# An antibody Fv against a DUF2917 domain

A tryptophan lies on one of the strands of this binding site, offering its broad indole ring to whatever sits against it. Around it are small hydrophobic side chains, a glutamine and a loop rich in acidic residues. The target is a DUF2917 domain-containing protein from Betaproteobacteria, and the binder is an antibody Fv.

Target sequence: MELHLKAPLIALAPGEVIALDDVAGATIKPTRGTVWITEEGDTADFVLRPGERRVVQNEGRTVVQAIDCAWISIRESLPEAA

Starting design: VH: QVQLQESGPGLVKPSETLSLTCTVSGFSDSNYMIHWVRQAPGKGLEWLGVIYLSGTTNYNTPFTSRLTISVDTSKNQFSLKLSSVTAADTAVYYCARQYFVAFDHWGQGTLVTVSS VL: EIVLTQSPDFQSVTPKEKVTITCRASQSVVSLLHWYQQKPDQSPKLLIKHASLLMSGIPSRFSGSGSGTDFTLTINSLEAEDAATYYCQQLFSSPITFGQGTKLEIK

Folding the sequences together gives this model.
């Protein structure tokens, strides 16, 4: 497994919200802090703690909110065996 | 059953400090934030501030010099103190839980009247 | 600060009619706009989150739509117990703000 230290990191202030469009298939991973994730059209919300990850399931909008300060990485999913 | 309950004195004299407590119970998930919101009689809702998991607070700009929000985790209690009150601070005060991105539970509110 | 402007401020309505309340934001809030119902002498109650997601236990006659700056709450066949004040709220940007409210009364 190779470290992805070059993946962009996004710093979120306490309670800060970002919206991501057209990111289905991308992986969201907090490297610091905890975030809430809601995908448009889903009734379920998800908590991600540092070291956890979520692959975005839906096409539309994904909302990420920092519960406190957080740093997240967002990258394409690793290829899966066909 | 999720419950929030505000408590404190209903009458406060001008220039004194308004002090309220929100006691929370029935939460199965510890990932939430507590907000304070007030509503002057016959008026709309006004956001006062929030306390985050770290104990960090964020206050609405008009209140930054007078407002203190704090938590006592051993008692599941959140406190609001508003100093130097005037008649303009007469309102119903609510605590509300933010769970994910919305305020899904509110206390019943407590009326505080600022009067001589 | 994002200002939320509701329309109308007040409406007197007949039961079983369709009611539409709008909320316009001064800047985009994406879909982080929520609707609350407040009956007299009660605390607010969350009806709809994320502009369109109906909360559990809320009657299906309530619906929400919109994104960006223009949002709508619809009551598709008004019932007497729906007489209340309705508020929109954005949680996208600090400070958190509410619309001024829309009061519905029964004719």
């Amino acid at each position: 497994m190779e470290l992805h230290l070059k993946a962009p990191l996004i710093a979120l202030a306490p309670g800060e919200v970002i919206a991501l469009d057209d990111v289905a298939g991308a992986t969201i991973k907090p490297t610091r802090g905890t975030v809430w994730i809601t995908e448009e059209g889903d009734t379920a919300d998800f908590v991600l703690r540092p070291g956890e990850r979520r692959v975005v399931q839906n096409e539309g909008r994904t909302v990420v909110q920092a519960i406190d300060c957080a740093w997240i990485s967002i990258r394409e999913s690793l290829p899966e065996a066909a | 059953q999720v419950q929030l309950q505000e408590s404190g004195p209903g009458l406060v004299k001008p220039s004194e400090t308004l002090s309220l407590t929100c006691t929370v119970s029935g939460f199965s998930d510890s990932n939430y934030m507590i907000h304070w919101v007030r509503q002057a009689p016959g008026k709309g809702l006004e956001w006062l501030g929030v306390i985050y998991l770290s104990g960090t607070t964020n206050y609405n700009t008009p209140f930054t010099s007078r407002l203190t929000i704090s938590v006592d985790t051993s008692k599941n209690q959140f406190s609001l103190k508003l100093s130097s009150v005037t008649a303009a601070d007469t309102a119903v005060y609510y605590c509300a839980r933010q769970y994910f991105v919305a305020f899904d539970h509110w206390g019943q509110g407590t009326l505080v009247t600022v009067s001589s | 600060e994002i200002v939320l402007t509701q329309s109308p401020d007040f409406q007197s309505v007949t039961p079983k009619e369709k009611v539409t309340i709008t909320c316009r934001a001064s800047q985009s809030v994406v879909s982080l706009l929520h609707w609350y119902q407040q009956k007299p002498d009660q605390s607010p109650k969350l009806l709809i989150k994320h502009a369109s997601l109906l909360m559990s236990g809320i009657p299906s006659r309530f619906s929400g739509s919109g994104s960006g700056t223009d949002f709508t709450l619809t009551i598709n066949s008004l019932e007497a117990e729906d007489a209340a004040t309705y508020y929109c709220q954005q949680l996208f940007s600090s400070p958190i703000t509410f619309g001024q409210g829309t009061k519905l009364e029964i004719k």

All structures here are computed, and every outcome reflects a prediction model's score for the interface, not a measurement. Numbering is sequential along each chain and follows no antibody scheme. Antibody residues are marked heavy or light, and all others belong to the target.

In the starting design, heavy M33, Q98 and F100 gather around the tryptophan, target W36. Heavy Y52 covers target P14 and G15, while the light chain reaches from V17 and A19 across V63 to D45. Each variant is built on the best design so far, the incumbent, and compared with it.

## CDR-H3 and the two CDR2 loops

Heavy V101->L, in CDR-H3, is more likely to bind than the starting design, by the model. The valine only grazes W36 and Q65, whereas leucine, one carbon longer, rests against T38 and Q65 and probably fills the space better. The light chain adjusts too: light H50 gains a hydrogen bond to D45 and light S67 one to E40, light V30 trades A19 for V63, and light L32 leaves V17. This variant becomes the incumbent.

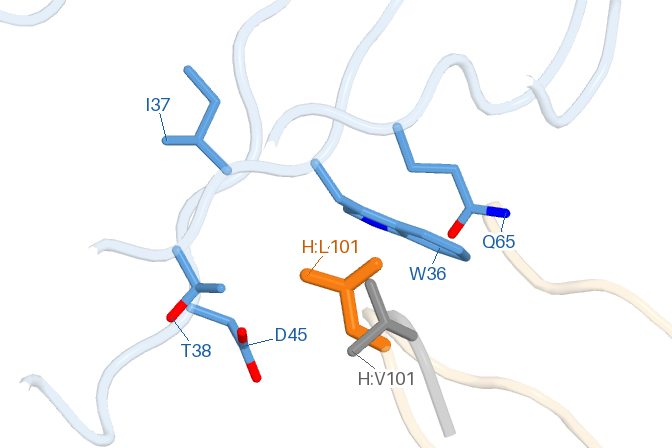
Heavy V101->L, with the old side chain in gray, the new one in orange, and target residues including W36, T38 and Q65 in blue. In every panel, a dashed line is a polar contact in that particular model; only those that persist from model to model count as bonds in the text.

Heavy S54->Y, in CDR-H2, is inferior by the score. Serine hydrogen-bonds to D68; tyrosine lies against that aspartate and makes a backbone hydrogen bond instead. Heavy L53 picks up I67 and light L32 regains V17, but three recent gains disappear: heavy L101 with T38, light V30 with V63, and the bond from light H50 to D45. A large ring at this edge may shift the whole Fv. The serine stays.

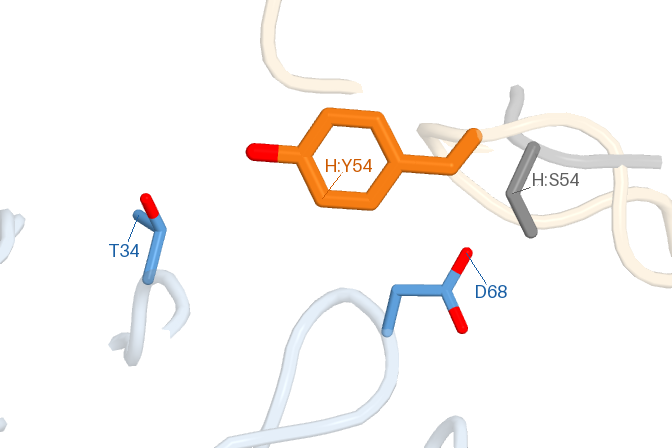
Heavy S54->Y beside target T34 and D68.

With light L53->N, in CDR-L2, the design is about level with the incumbent by the score. Leucine and asparagine both touch T43, which suggests that this contact accepts either a hydrocarbon or an amide of similar size. The mutation is not carried forward.

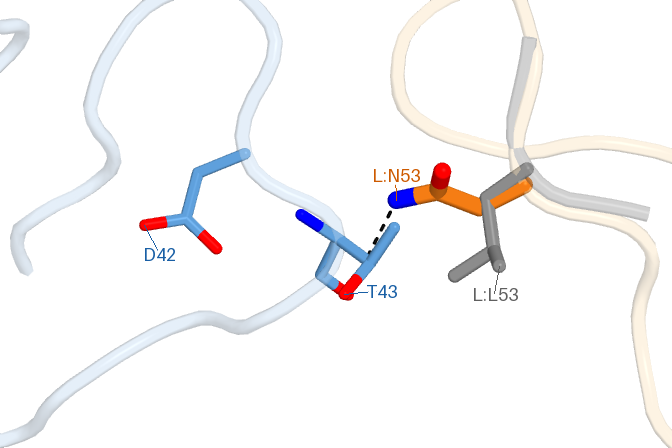
Light L53->N next to target D42 and T43.

## Around target V63 and W36

Light V30->I, in CDR-L1, is far less likely to bind, by the model. Valine fits among E40, R61 and V63. With isoleucine the model cannot place the antibody reliably, so there are no new contacts to read. One extra carbon may be too much for this spot, but that is only an inference.

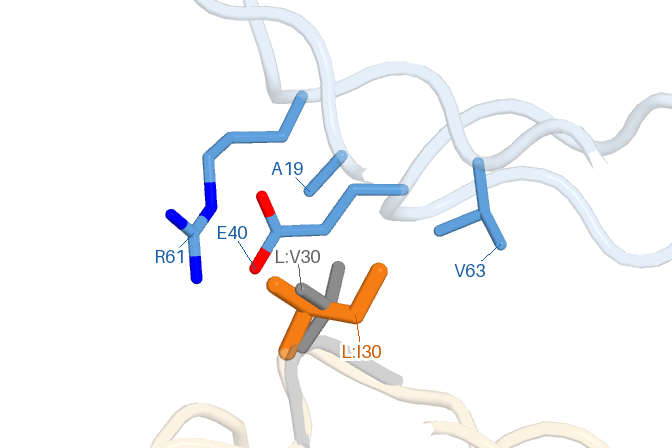
Light V30->I laid onto the incumbent's pose, with target A19, E40, R61 and V63.

Heavy Q98->N, in CDR-H3, is far inferior by the score. Glutamine lies against W36 and hydrogen-bonds to Q65. Asparagine carries the same amide on a shorter stem and plausibly cannot do both jobs, although the predicted complex is too uncertain to show this.

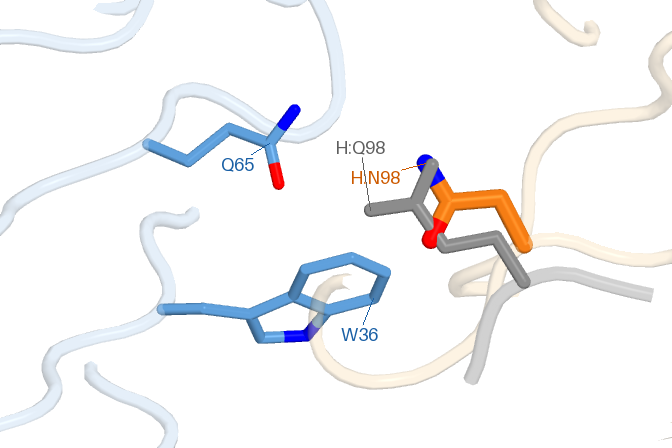
Heavy Q98->N with target W36 and Q65.

Two positions along, heavy F100->L makes the design much less likely to bind, by the model. The phenylalanine ring spans W36, D45, F46 and V47, and the leucine variant yields no trustworthy arrangement. Since leucine is also hydrophobic, the breadth and flatness of the ring seem to be what this patch needs.

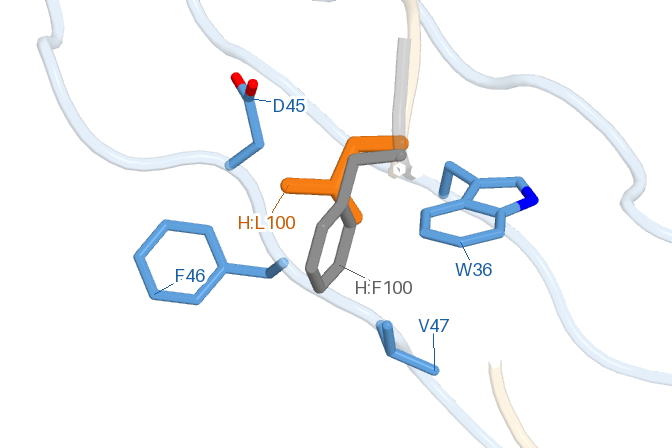
Heavy F100->L against target W36, D45, F46 and V47.

Heavy Q98->H is inferior to the incumbent by the score. Histidine, whose ring nitrogens can donate or accept hydrogen bonds, keeps both the contact with W36 and the bond to Q65. The only loss is a remote one, between light V30 and V63, so the local contacts do not explain the drop.

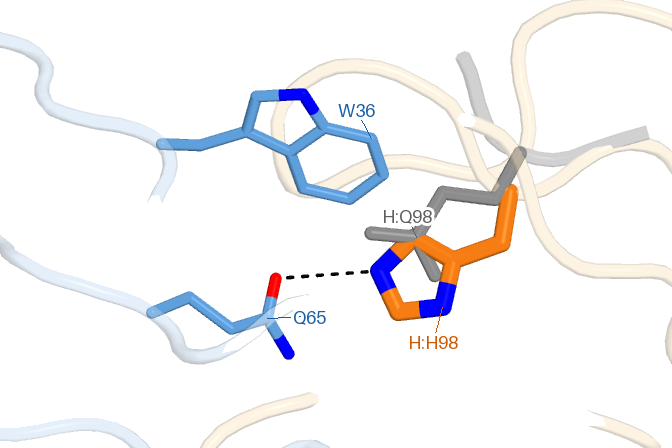
Heavy Q98->H beside target W36 and Q65.

At the same position, heavy Q98->L is far less likely to bind, by the model. Leucine has no polar group to offer Q65, and no dependable complex emerges. Taken together, the substitutions suggest that this position needs both reach and hydrogen bonding: asparagine lacks the first, leucine lacks the second, and histidine approximates both. Glutamine remains.

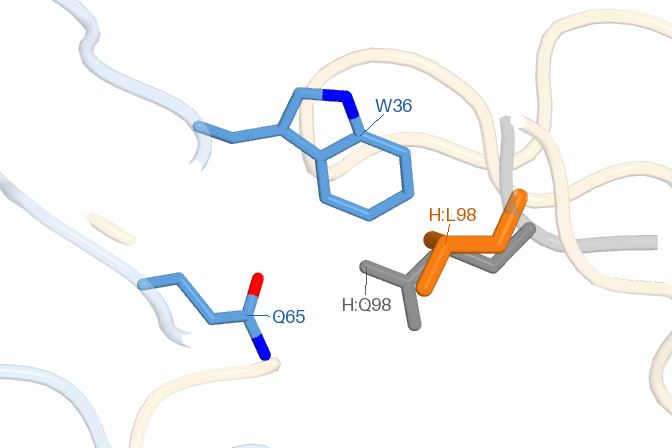
Heavy Q98->L near target W36 and Q65.

In CDR-H1, heavy N31->Y comes out inferior by the score. Asparagine touches only I67, while tyrosine also spreads over T34, W36 and V47. Elsewhere, however, heavy L101 loses T38, light V30 loses V63, and light H50 loses its bond to D45. These are the losses seen with heavy S54->Y, and again the local gain may come at the expense of how the rest of the Fv sits.

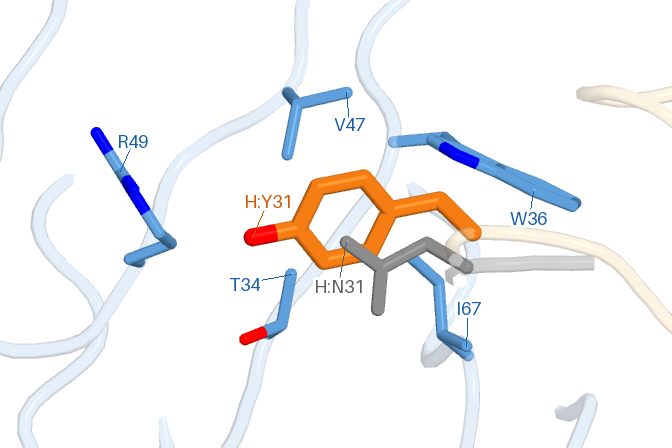
Heavy N31->Y among target T34, W36, V47 and I67.

## The acidic loop and the neighbours of target W36

Light S31->R, in CDR-L1, is less likely to bind, by the model. Serine hardly reaches E40 and G41. Arginine does lie against E40, but it forms no salt bridge despite the opposite charges. Confining a long, flexible, charged side chain without pairing it may cost more than the contact returns.

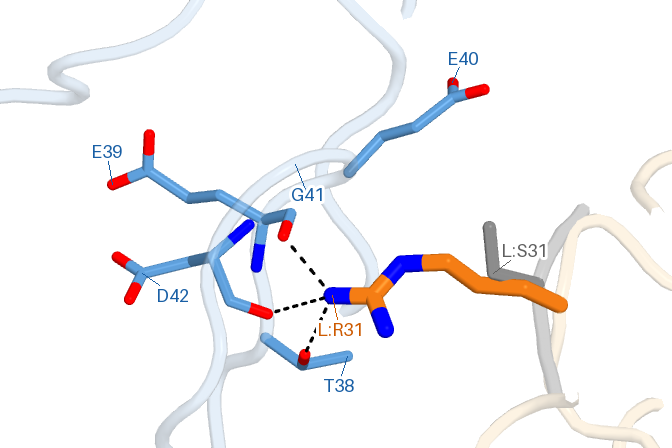
Light S31->R along target T38, E39, E40, G41 and D42.

Next door, light V30->Q is far inferior by the score. Valine's contacts with E40, R61 and V63 give way to a prediction too uncertain to interpret. A larger polar residue thus fares as badly as the larger nonpolar isoleucine, which points to size or shape as the likely constraint.

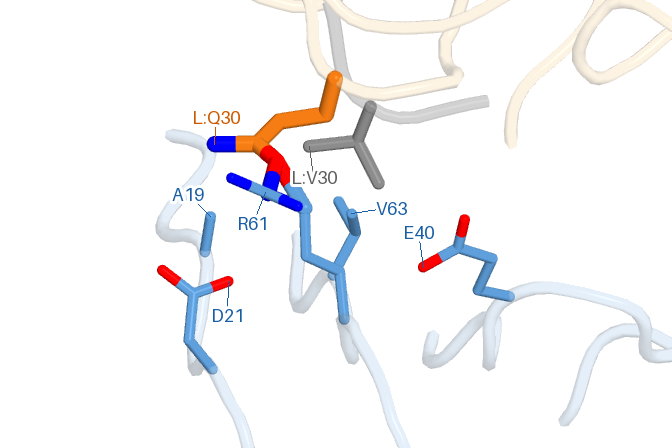
Light V30->Q with target A19, E40, R61 and V63.

Heavy M33->N, in CDR-H1, leaves the design less likely to bind, by the model. Methionine lies across W36 and I67, and asparagine exchanges that packing for a hydrogen bond to the I67 backbone. Heavy L53 gains I67 and light L32 gains V17, while heavy T56 loses P14, light V30 loses V63 and light S67 loses its bond to E40. The new hydrogen bond appears to be poor compensation for uncovering a hydrophobic surface.

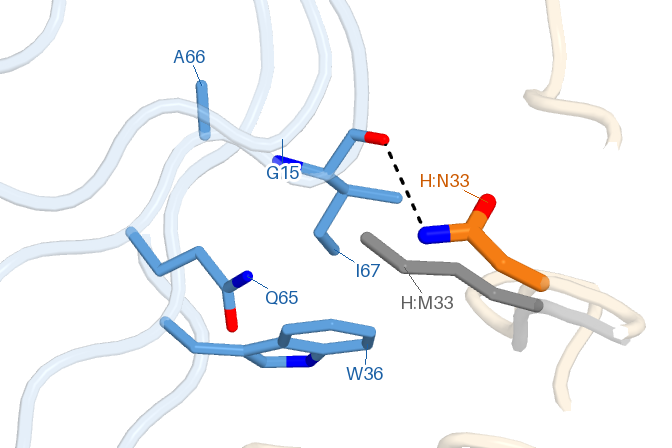
Heavy M33->N facing target G15, W36 and I67.

Heavy Y99->W, in CDR-H3, is inferior by the score. Tyrosine only brushes W36, whereas the larger indole makes full contact with it. Heavy L101, however, moves from T38 to V63, light V30 comes off V63, and light H50 gives up its bond to D45. The added bulk probably disturbs its neighbours, and the incumbent still carries only heavy V101->L.

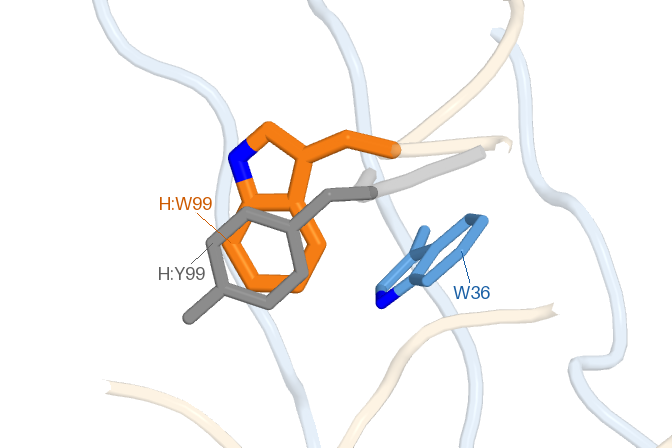
Heavy Y99->W next to target W36.

Light S31->H is more likely to bind, by the model. Where serine merely skims E40 and G41, histidine settles against T38, E40 and V63. Light V30 loses V63, and heavy L53 gains I67. Compared with arginine, which meets only E40, the compact ring seems better shaped to fill the space between the strands and the acidic loop. This variant is the new incumbent.

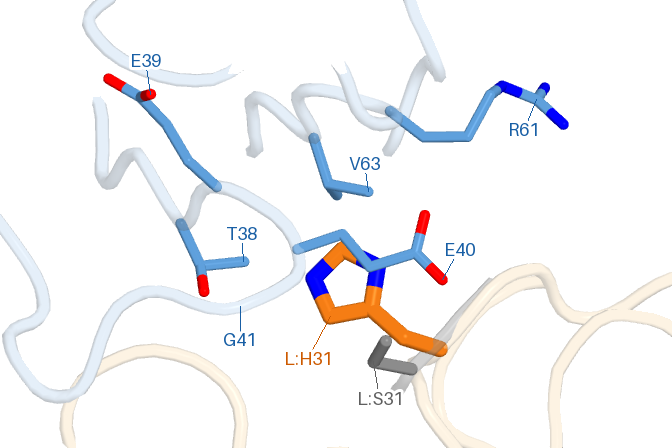
Light S31->H among target T38, E39, E40 and V63.

## From target P14 to A19, and across to R61

Light F92->V, in CDR-L3, is inferior by the score. In the incumbent, phenylalanine covers V17 and A19, two small hydrophobic side chains on one face of a strand. Valine scarcely reaches V17, and heavy L53 also loses I67. A low-lying patch like this probably needs the antibody to supply the bulk, so phenylalanine stays.

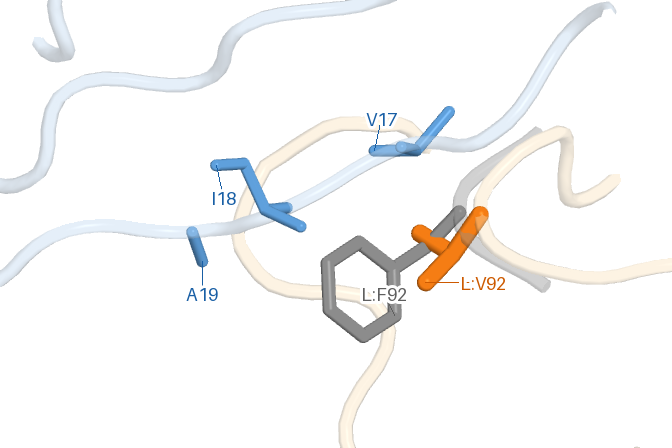
Light F92->V over target V17, I18 and A19.

By the model, heavy Y52->I in CDR-H2 is far less likely to bind. Tyrosine lies on P14 and G15, where a proline ring and a bare glycine backbone make a natural seat for an aromatic face. Isoleucine leaves both and touches D68 instead, while heavy L53 loses I67 and light H31 loses T38. A branched aliphatic side chain apparently cannot stand in for the ring.

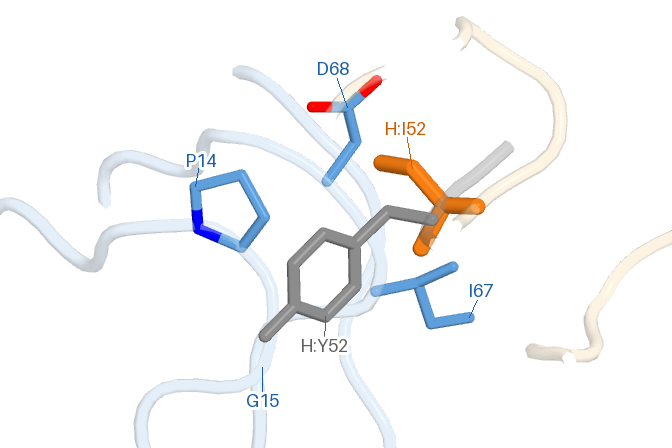
Heavy Y52->I with target P14, G15, I67 and D68.

Heavy M33->F is superior by the score. Phenylalanine keeps methionine's contacts with W36 and I67 and extends to G15, and light V30 recovers V63. Set beside the asparagine result, this suggests that the position rewards hydrophobic coverage, which a rigid ring supplies over a wider area. The mutation joins the incumbent.

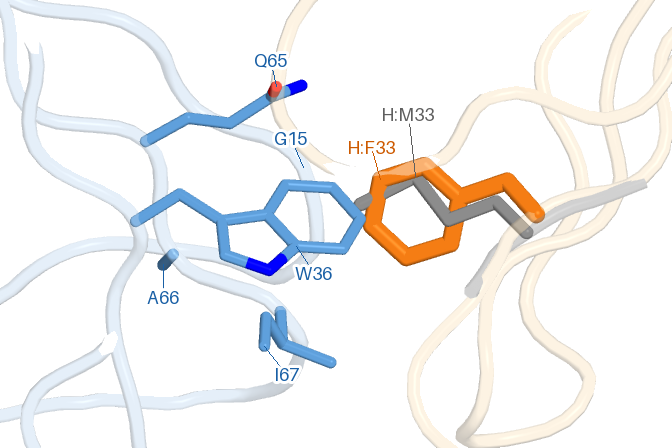
Heavy M33->F facing target G15, W36 and I67.

Light S28->D, in CDR-L1, makes the design more likely to bind, by the model. Serine is only marginally in touch with R61, whereas aspartate forms a salt bridge with it, the likeliest source of the gain. Nearby, light V30 gains contact with E40 and light H50 with T43, and light H31 leaves V63 while adding a hydrogen bond to the E39 backbone. The mutation is kept.

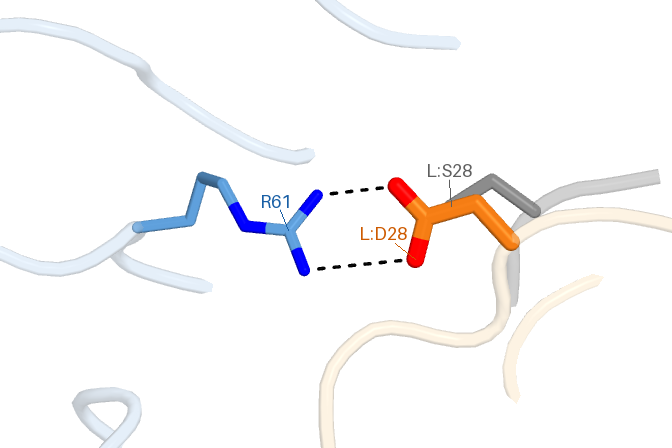
Light S28->D beside target R61.

## The interface as a whole

The best design carries heavy V101->L + light S31->H + heavy M33->F + light S28->D. It is far superior to the start by the score, and its interface is predicted with confidence.

Final design: VH: QVQLQESGPGLVKPSETLSLTCTVSGFSDSNYFIHWVRQAPGKGLEWLGVIYLSGTTNYNTPFTSRLTISVDTSKNQFSLKLSSVTAADTAVYYCARQYFLAFDHWGQGTLVTVSS VL: EIVLTQSPDFQSVTPKEKVTITCRASQDVVHLLHWYQQKPDQSPKLLIKHASLLMSGIPSRFSGSGSGTDFTLTINSLEAEDAATYYCQQLFSSPITFGQGTKLEIK

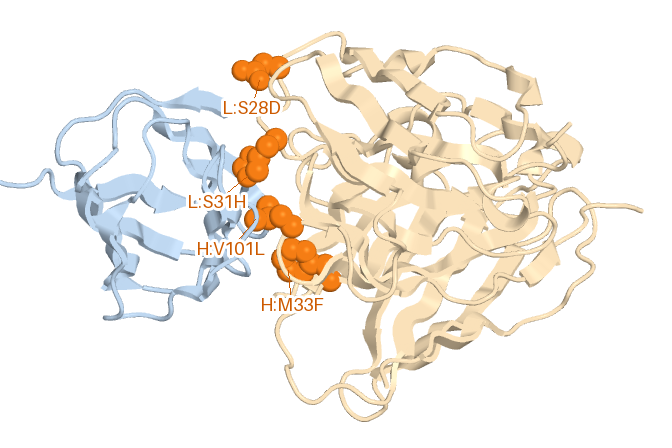
The whole final complex, with the target in pale blue, the binder in pale orange, and the side chains that differ from the start as orange spheres.

The predictions favor a binder that surrounds target W36. That means aromatic rings at heavy 33 and heavy 100, a leucine at heavy 101 long enough to reach T38, and a glutamine at heavy 98 that lies against the indole while bonding to Q65. On the flank they favor aromatics again, with heavy Y52 over P14 and G15, and light F92 over V17 and A19.

On the charged side, the favored residues have specific partners. An aspartate at light 28 pairs with R61, and a histidine at light 31 hydrogen-bonds to T38 and the E39 backbone, with a small valine at light 30 between them. Light K49 and light H50 engage D45, and light S67 bonds to E40, though no variant tests these positions. Light 53 accepts either leucine or asparagine.

The predictions disfavor enlarging light V30, replacing heavy Q98, trading the interface aromatics for aliphatic side chains, and putting a small polar residue at heavy 33 or an arginine at light 31. They also count against bulkier residues at heavy 31, heavy 54 and heavy 99, where extra local packing comes with lost contacts elsewhere in the interface.